Researcher: How does a nanobody grip a helix and neighbouring loops where greasy side chains mix with small polar ones and exposed backbone? The target is Sjogrens syndrome scleroderma autoantigen 1 from Thermoprotei.

Target: MERGSSSELVKRMSELLKAGAAMLAETCPSCGSPLFKLRGGEIICPLHGKVFLVRSEEEASTASVISVLSKIEDLASVKMMELVKRLSSNNDPLDLEALAKWLEIVQRIQDIKKSLSQPSAAHAQKTERSKQEREKE

Starting nanobody, numbered sequentially: QVQLQESGGGLVQPGGSLRLSCAASGSTSSILMMGWYRQVPGKERELVATITSDGETYFADSARGRFTISRGNAKNTVYLQMNNLKPEDTAVYYCWSLYGRGRFRRTWGQGTQVTVSS

Predicted complex (target, then binder):
């Protein structure tokens, strides 16, 4: 019997609509279900979860850059933990310098991601929100 | 495949009522949801009301309290009862249906004009 994804889709759509989600014109590339926009702005497929909509090659290129930056953050976490372990057994100045460089890289990644995801008007507000990170140098 | 045929649009004065109908044909056993969108020229279509195949209904804020949605006895026809109509309800109203079993598809009727004007 065809109880599987069709029956589940109906239940999840009903729950999303009751929760105030907006049904979008766009559909899930995997199954064709309408996509739903949650009150927080997240777009999901009821069966496949979070979906990112891109409208242009520039938006697709930006999403690709953000994905790469996130992978670098993951790597930085691993490398910094390794440095912390080595530093607990000795005080090698090169390890301390490497840790400082990784922290700087993570900070720059966060600044870049924030800048890429904001409209032009939000850049002025960004300056106010991040001034203690940069202007105290 | 599912085909949709709408009826019931027209001209009505503010405060009046209309009942839109939408009859589905074809692969109707695979219908998961039916409902109504509306579109003012130059704007995107917006959801008005839906009803799922298990009977759950939903209304956009602009319609809640004034519109009702129901299904006919055969469950292949959907009705939108619109009461206390306002000029801002003027639009082309499209019946739509979501259907399928593994890959889901959406289909639209041709639209029916609702005009609320004195």
């Amino acid at each position: 019997m065809e109880r599987g994804s069709s029956s589940e889709l109906v239940k999840r759509m009903s729950e999303l609509l009751k929760a105030g989600a907006a049904m979008l014109a766009e559909t899930c590339p995997s199954c064709g279900s309408p996509l739903f926009k949650l009150r927080g702005g997240e777009i999901i497929c009821p069966l496949h979860g979070k979906v990112f909509l891109v409208r242009s090659e520039e938006e697709a290129s930006t999403a690709s850059v953000i994905s790469v930056l996130s992978k670098i953050e993951d790597l930085a976490s691993v490398k910094m933990m390794e440095l912390v372990k080595r530093l607990s057994s000795n005080n090698d100045p090169l390890d301390l310098e490497a840790l400082a460089k990784w922290l700087e890289i993570v900070q720059r990644i966060q600044d870049i991601k924030k800048s890429l995801s904001q409209p032009s008007a939000a850049h002025a507000q960004k300056t106010e929100r991040s001034k203690q990170e940069r202007e105290k140098e | 495949q599912v085909q949709l045929q709408e009826s019931g649009g027209g001209l009505v004065q503010p405060g009046g009522s209309l009942r839109l109908s939408c009859a589905a044909s074809g692969s109707t056993s695979s219908i998961l949801m039916m409902g109504w969108y509306r579109q003012v020229p130059g704007k995107e279509r917006e959801l008005v009301a839906t009803i799922t195949s298990d009977g759950e209904t939903y209304f956009a804020d602009s319609a809640r309290g004034r519109f009702t949605i129901s299904r006919g006895n055969a469950k292949n026809t959907v009705y939108l009862q619109m009461n206390n109509l306002k000029p801002e309800d003027t639009a082309v109203y499209y019946c739509w249906s979501l259907y399928g079993r593994g890959r889901f598809r959406r289909t639209w009727g041709q639209g029916t004009q609702v005009t609320v004007s004195s």

Modeller: The structures and binding changes here are all computed, not measured. Each step modifies the parent, the best nanobody so far.

Researcher: Binder L98 packs against target M13 and P34, while R103 hydrogen-bonds to the target backbone at P29 and S30. With L98A and R103G, would binding suffer?

Modeller: Yes, predicted binding suffers badly, and no reliable pose emerges. Both substitutions strip away contacting side chains, so either could be responsible.

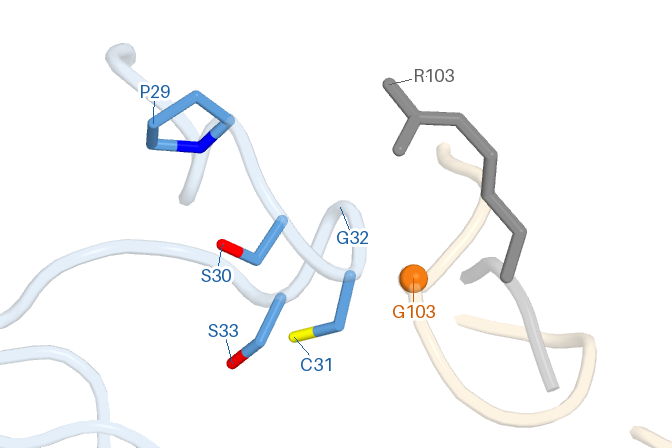
R103G on the parent's pose near target P29 and S30, with old side chains gray, new ones orange and the target blue. These views use one predicted model apiece and draw its polar contacts as dashes; the discussion ignores those that don't recur across predictions.

Researcher: Binder T52 grazes target V10 and S14, Y58 meets L17, and F104 lies against S5, S6, L9 and C31. Do T52Y, Y58W and F104S strengthen or weaken the complex?

Modeller: They greatly weaken it in the prediction, leaving the placement uncertain. Losing the well-packed CDR3 ring may matter, as may crowding in CDR2.

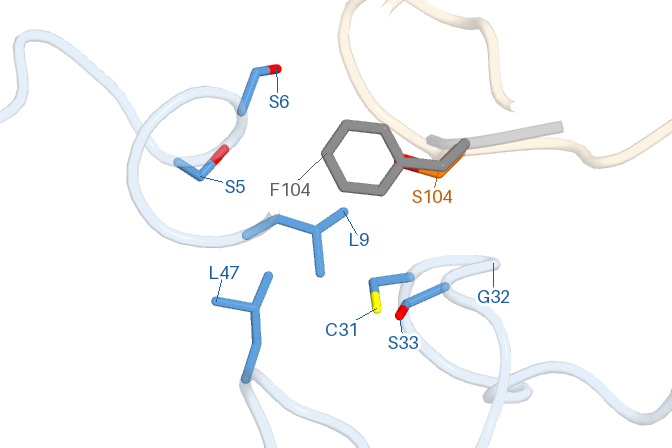
F104S beside target S5, S6, L9 and C31.

Researcher: Is Y58G alone, removing the ring that rests on target L17, going to bind worse?

Modeller: No, it is predicted to bind better and becomes the parent. Glycine hardly reaches L17, but binder W96 gains target P34, F104 gains G32, and G100 hydrogen-bonds through its backbone to S6. Removing the ring may let the nanobody settle more closely.

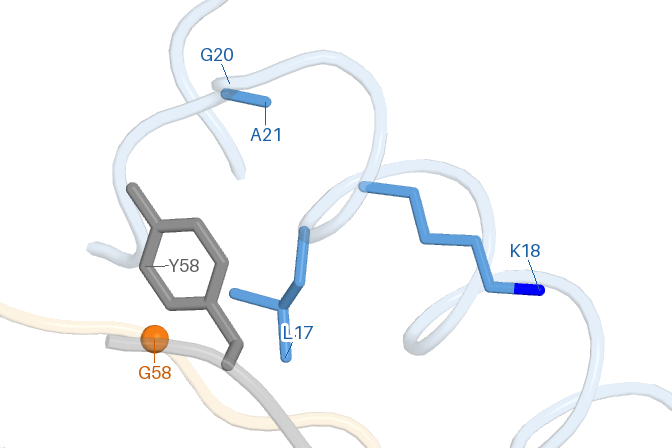
Y58G near target L17 and K18.

Researcher: Binder E56 contacts target S14 and K18, and G58 skims L17. Do E56Y and G58L leave binding unchanged?

Modeller: No, predicted binding goes down. Leucine reaches target L17 and K18, but tyrosine only brushes S14. Losing a negative charge beside that lysine may outweigh the added packing.

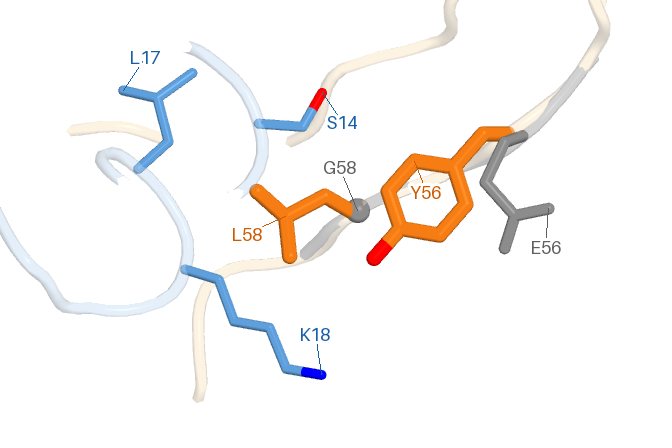
E56Y and G58L near target S14, L17 and K18, with the parent overlaid on the new pose.

Researcher: Binder T52 hydrogen-bonds to target S14, T57 grazes L17, and R101's backbone bonds to S6. Would binding suffer with T52S, T57S and R101K?

Modeller: Yes, severely in the model. S52 keeps its bond, but K101 does not, and binder D54 loses its bond to target S14. Binder L32 also leaves S6 and L9. Even conservative substitutions can apparently unsettle the helix contacts together.

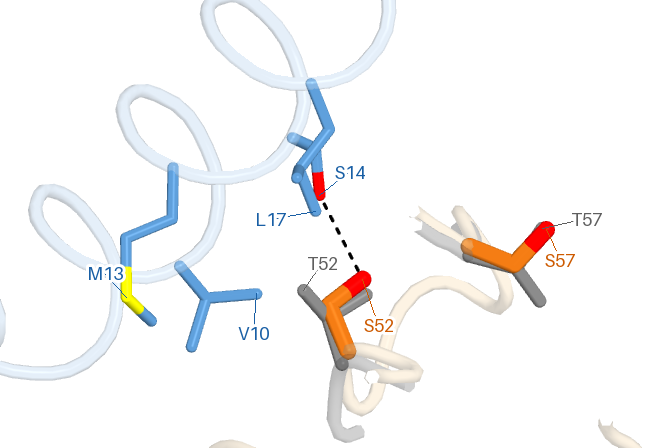
T52S and T57S near target S14 and L17.

Researcher: Binder M33 sits against target M13 and M23. Does M33F strengthen or weaken the complex?

Modeller: It sharply weakens the modelled complex. The ring keeps both partners and adds target P34, while binder L98 loses M13. The two side chains may compete for space.

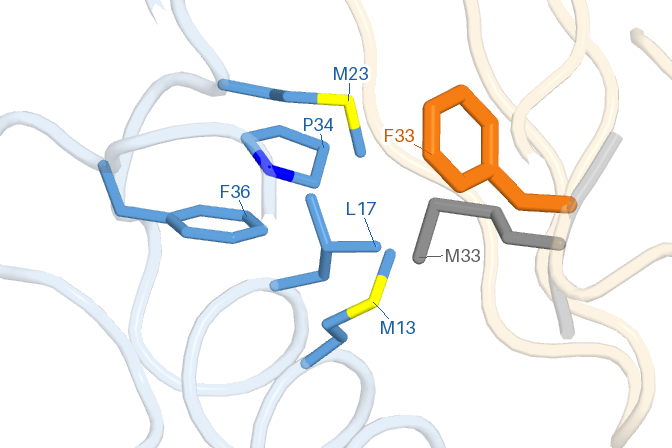
M33F among target M13, M23 and P34.

Researcher: Binder S53 just reaches target V10. Is S53A going to bind worse?

Modeller: No, about equally by prediction, so the parent stays. Alanine packs against V10, but the hydroxyl it replaces seems to contribute little.

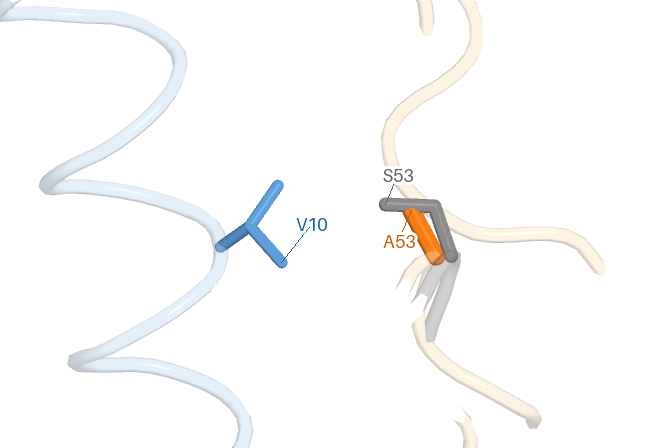
S53A beside target V10.

Researcher: Binder G100 makes that backbone bond to target S6. Does G100F leave binding unchanged?

Modeller: No, computed binding drops steeply. The ring scarcely meets target E2 and S6, and both binder positions 100 and 101 lose their bonds to S6. Glycine probably permits a loop shape that phenylalanine cannot adopt.

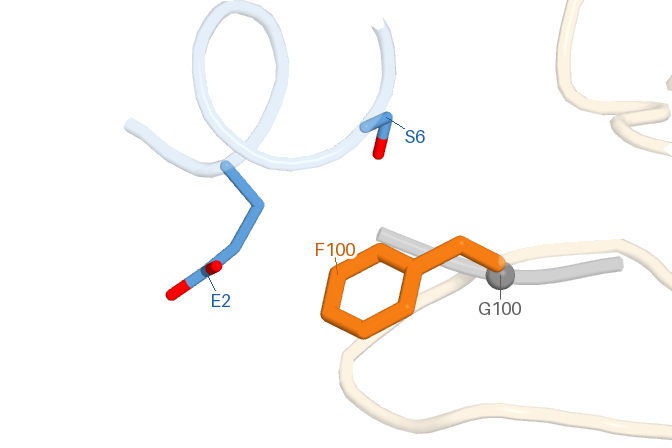
G100F near target E2 and S6.

Researcher: Binder G58 skims target L17, L98 covers M13 and P34, and R101's backbone bonds to S6. Would G58I, L98V and R101S hurt binding?

Modeller: No, predicted binding improves, and all three carry forward. I58 packs along target S14, L17 and K18, V98 keeps both partners, and S101 gives up the bond. Binder M33 shifts from target M23 toward V10 and S14. A closer fit along the helix may explain the gain, though no substitution is isolated.

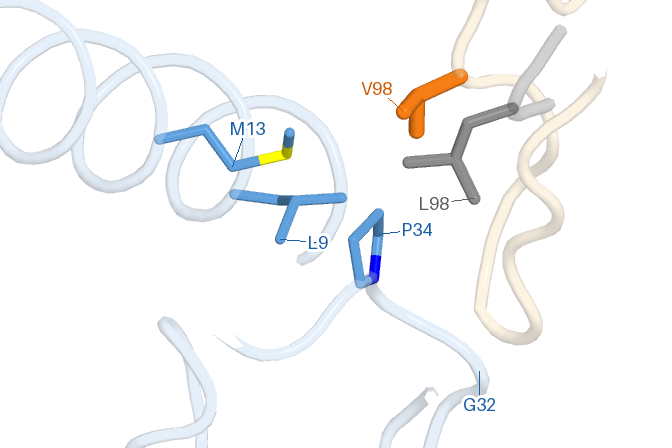
L98V near target M13 and P34.

Researcher: Binder L32 packs against target S6 and V10, while G100 and G102 brush S6 and C31 respectively. Do L32R, G100L and G102R strengthen or weaken the complex?

Modeller: They weaken it greatly in the prediction, with no dependable pose. A charge beside target V10 could be costly, as could stiffening CDR3 by replacing two glycines.

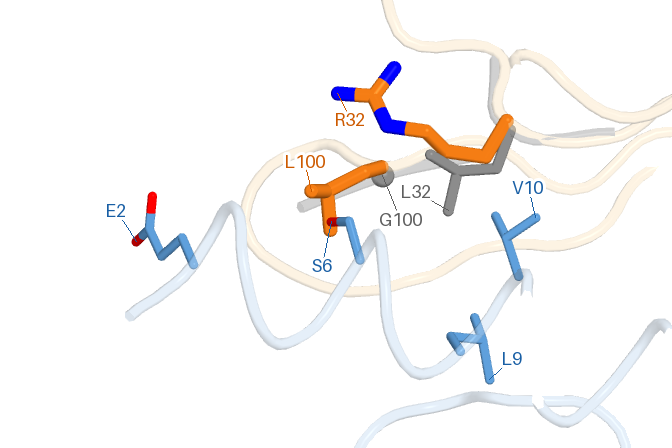
L32R and G100L on the parent's pose near target S6 and V10.

Researcher: Binder T50 lightly touches target L17. Is T50F going to bind worse?

Modeller: Yes, far worse by prediction. The ring takes up target S14 and L17, while binder I58 loses both and M33 loses S14. It seems to displace useful neighbours.

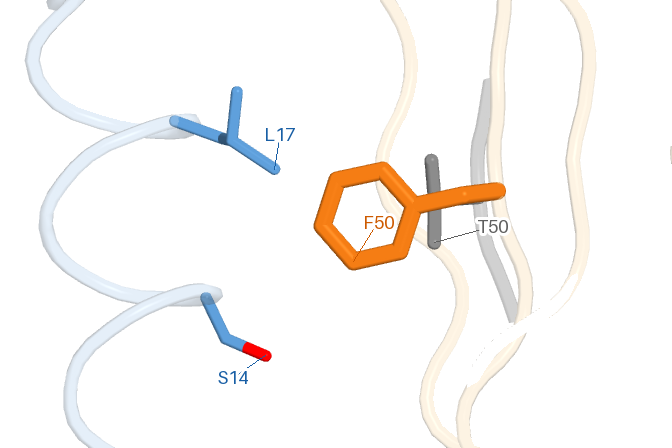
T50F beside target S14 and L17.

Researcher: Binder I58 covers target S14, L17 and K18, and F104 meets S6, L9 and C31. Do I58V and F104M leave binding unchanged?

Modeller: No, modelled binding falls. Valine keeps the same partners. Methionine retains L9 and the backbone bond to target C31, but trades packing at S6 and C31 for G32 and S33. A flexible chain may fill this space less well than a ring.

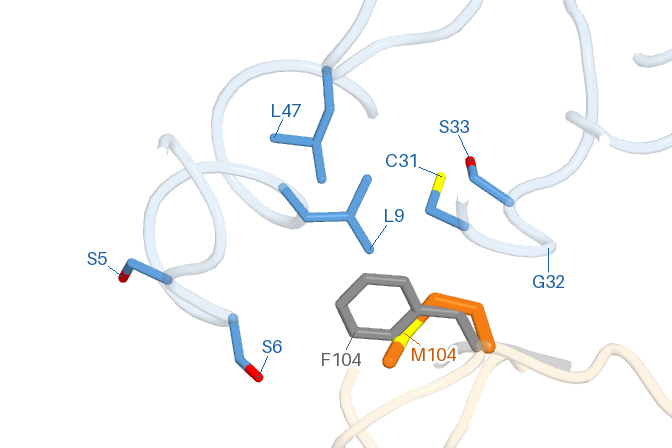
F104M among target S6, L9, C31, G32 and S33.

Researcher: Binder M33 now lies on target V10, M13 and S14, and G102 grazes C31. Would binding suffer with M33F and G102N?

Modeller: No, it is predicted to improve, making this the parent. F33 keeps those partners and adds target L17, while binder F104 gains target S5 and L47. N102 makes only light contact. Unlike in the earlier M33F step, the ring lies along the helix, perhaps helped by the smaller V98, though G102N could also contribute.

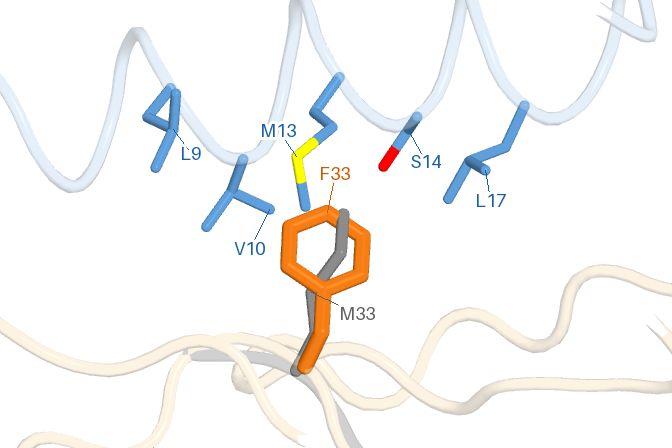
M33F against target V10, M13, S14 and L17.

Researcher: Binder I58 still spans target S14, L17 and K18, S101's backbone bonds to S5, and F104 nestles among S5, S6, L9, C31 and L47. Do I58F, S101Y and F104Y strengthen or weaken the complex?

Modeller: They weaken the predicted complex considerably. F58 keeps its partners, but Y101 loses the bond. Y104 bonds to the target backbone at S5 and S6 yet loses packing with S5 and L47. The added bulk may fit poorly.

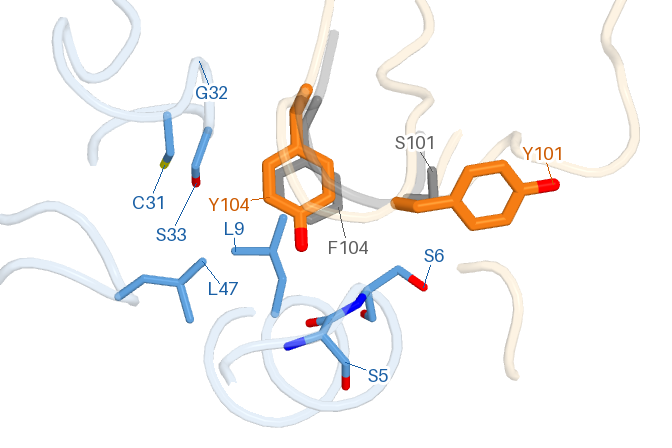
F104Y and S101Y near target S5, S6, L9 and C31.

Researcher: Binder F33 covers target V10, M13, S14 and L17, S53 grazes V10, and W96 meets M13 and M23. Is a variant with F33K, S53M and W96Y going to bind worse?

Modeller: Yes, much worse in the model, with no trustworthy pose. Burying lysine against that greasy helix is a plausible cause, but the other substitutions may share the cost.

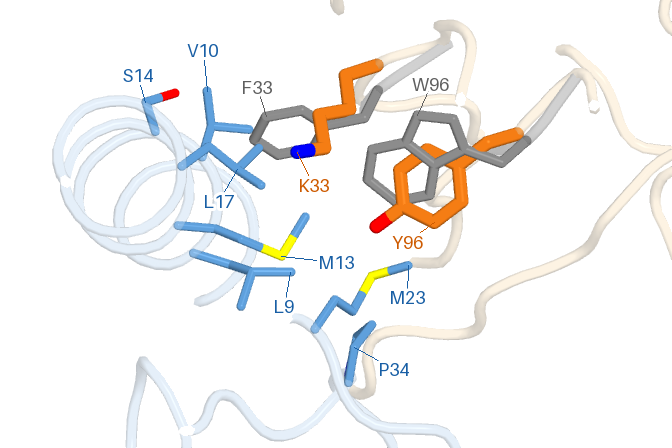
F33K and W96Y on the parent's pose near target V10, M13, L17 and M23.

Researcher: With binder I58 on target S14, L17 and K18, and F104 now also reaching S5 and L47, do I58V and F104M leave this parent's binding unchanged?

Modeller: No, predicted binding falls heavily, and the pose becomes uncertain. This parent may depend more on the F104 ring, although the two substitutions are never separated.

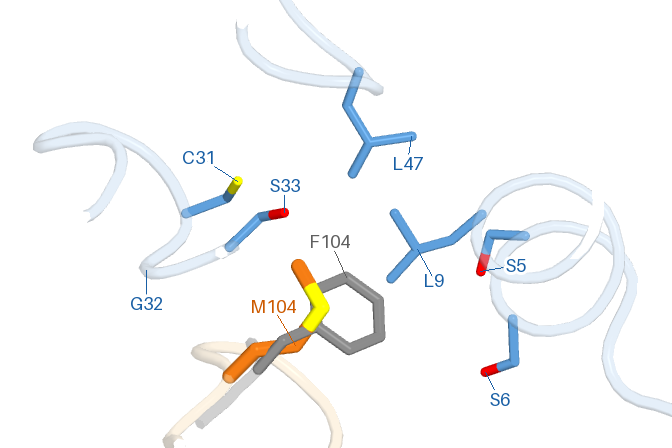
F104M near target S5, L9, C31 and L47.

Researcher: Would binding suffer if only I58Y were made, replacing the isoleucine against target S14, L17 and K18?

Modeller: Yes, greatly, by prediction. Tyrosine keeps those partners and hydrogen-bonds to S14, but binder L47 loses target L17, V98 loses M13, and S101 loses its bond to S5. As Y58G suggested, a ring here probably pushes the rest of the interface out of place.

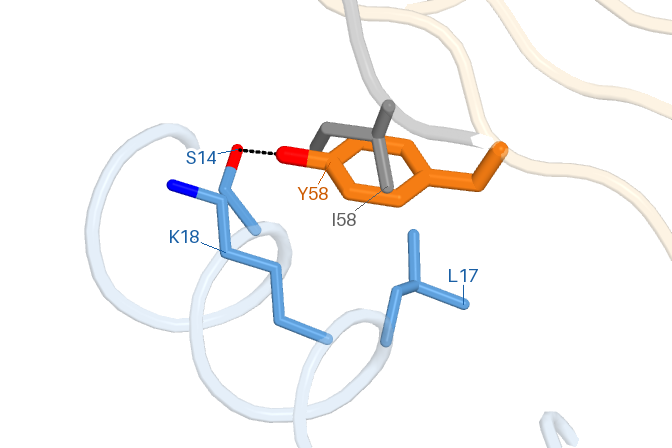
I58Y beside target S14, L17 and K18.

Researcher: Which design is best overall?

Modeller: The one carrying M33F, Y58I, L98V, R101S and G102N, which has a confidently modelled interface and far better predicted binding than the start: QVQLQESGGGLVQPGGSLRLSCAASGSTSSILFMGWYRQVPGKERELVATITSDGETIFADSARGRFTISRGNAKNTVYLQMNNLKPEDTAVYYCWSVYGSNRFRRTWGQGTQVTVSS

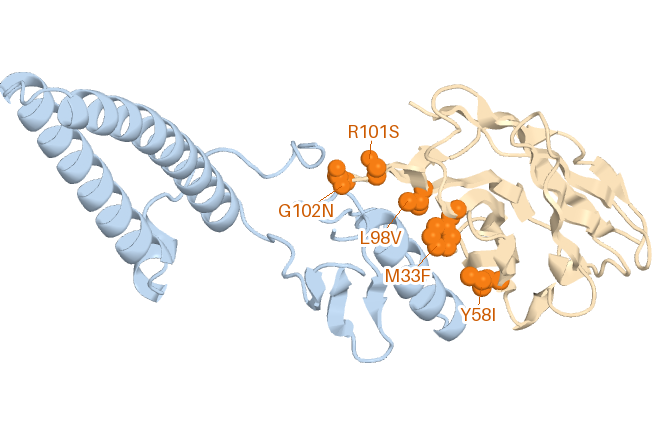
The final complex, with the target pale blue, the binder pale orange and substituted side chains as orange spheres.

Researcher: What does this target want from a binder?

Modeller: The predictions favor closely fitted hydrophobic cover along the target helix from V10 to L17, supplied by binder L32, F33, I58 and V98, with F33 favored only alongside the other substitutions. Binder W96 bridges target M13 and M23, and E56 pairs its charge with K18. Binder F104 packs between target L9 and C31 and bonds backbone to backbone with C31, while R106 bonds to the target backbone at L24 and A25.

They also favor keeping glycine at binder position 100 and avoiding rings at 50 and 58. Positive charges at 32 or 33 and replacements for F104 look unfavorable too, though these appear only in combinations. A new contact seems to help little when it displaces those around it.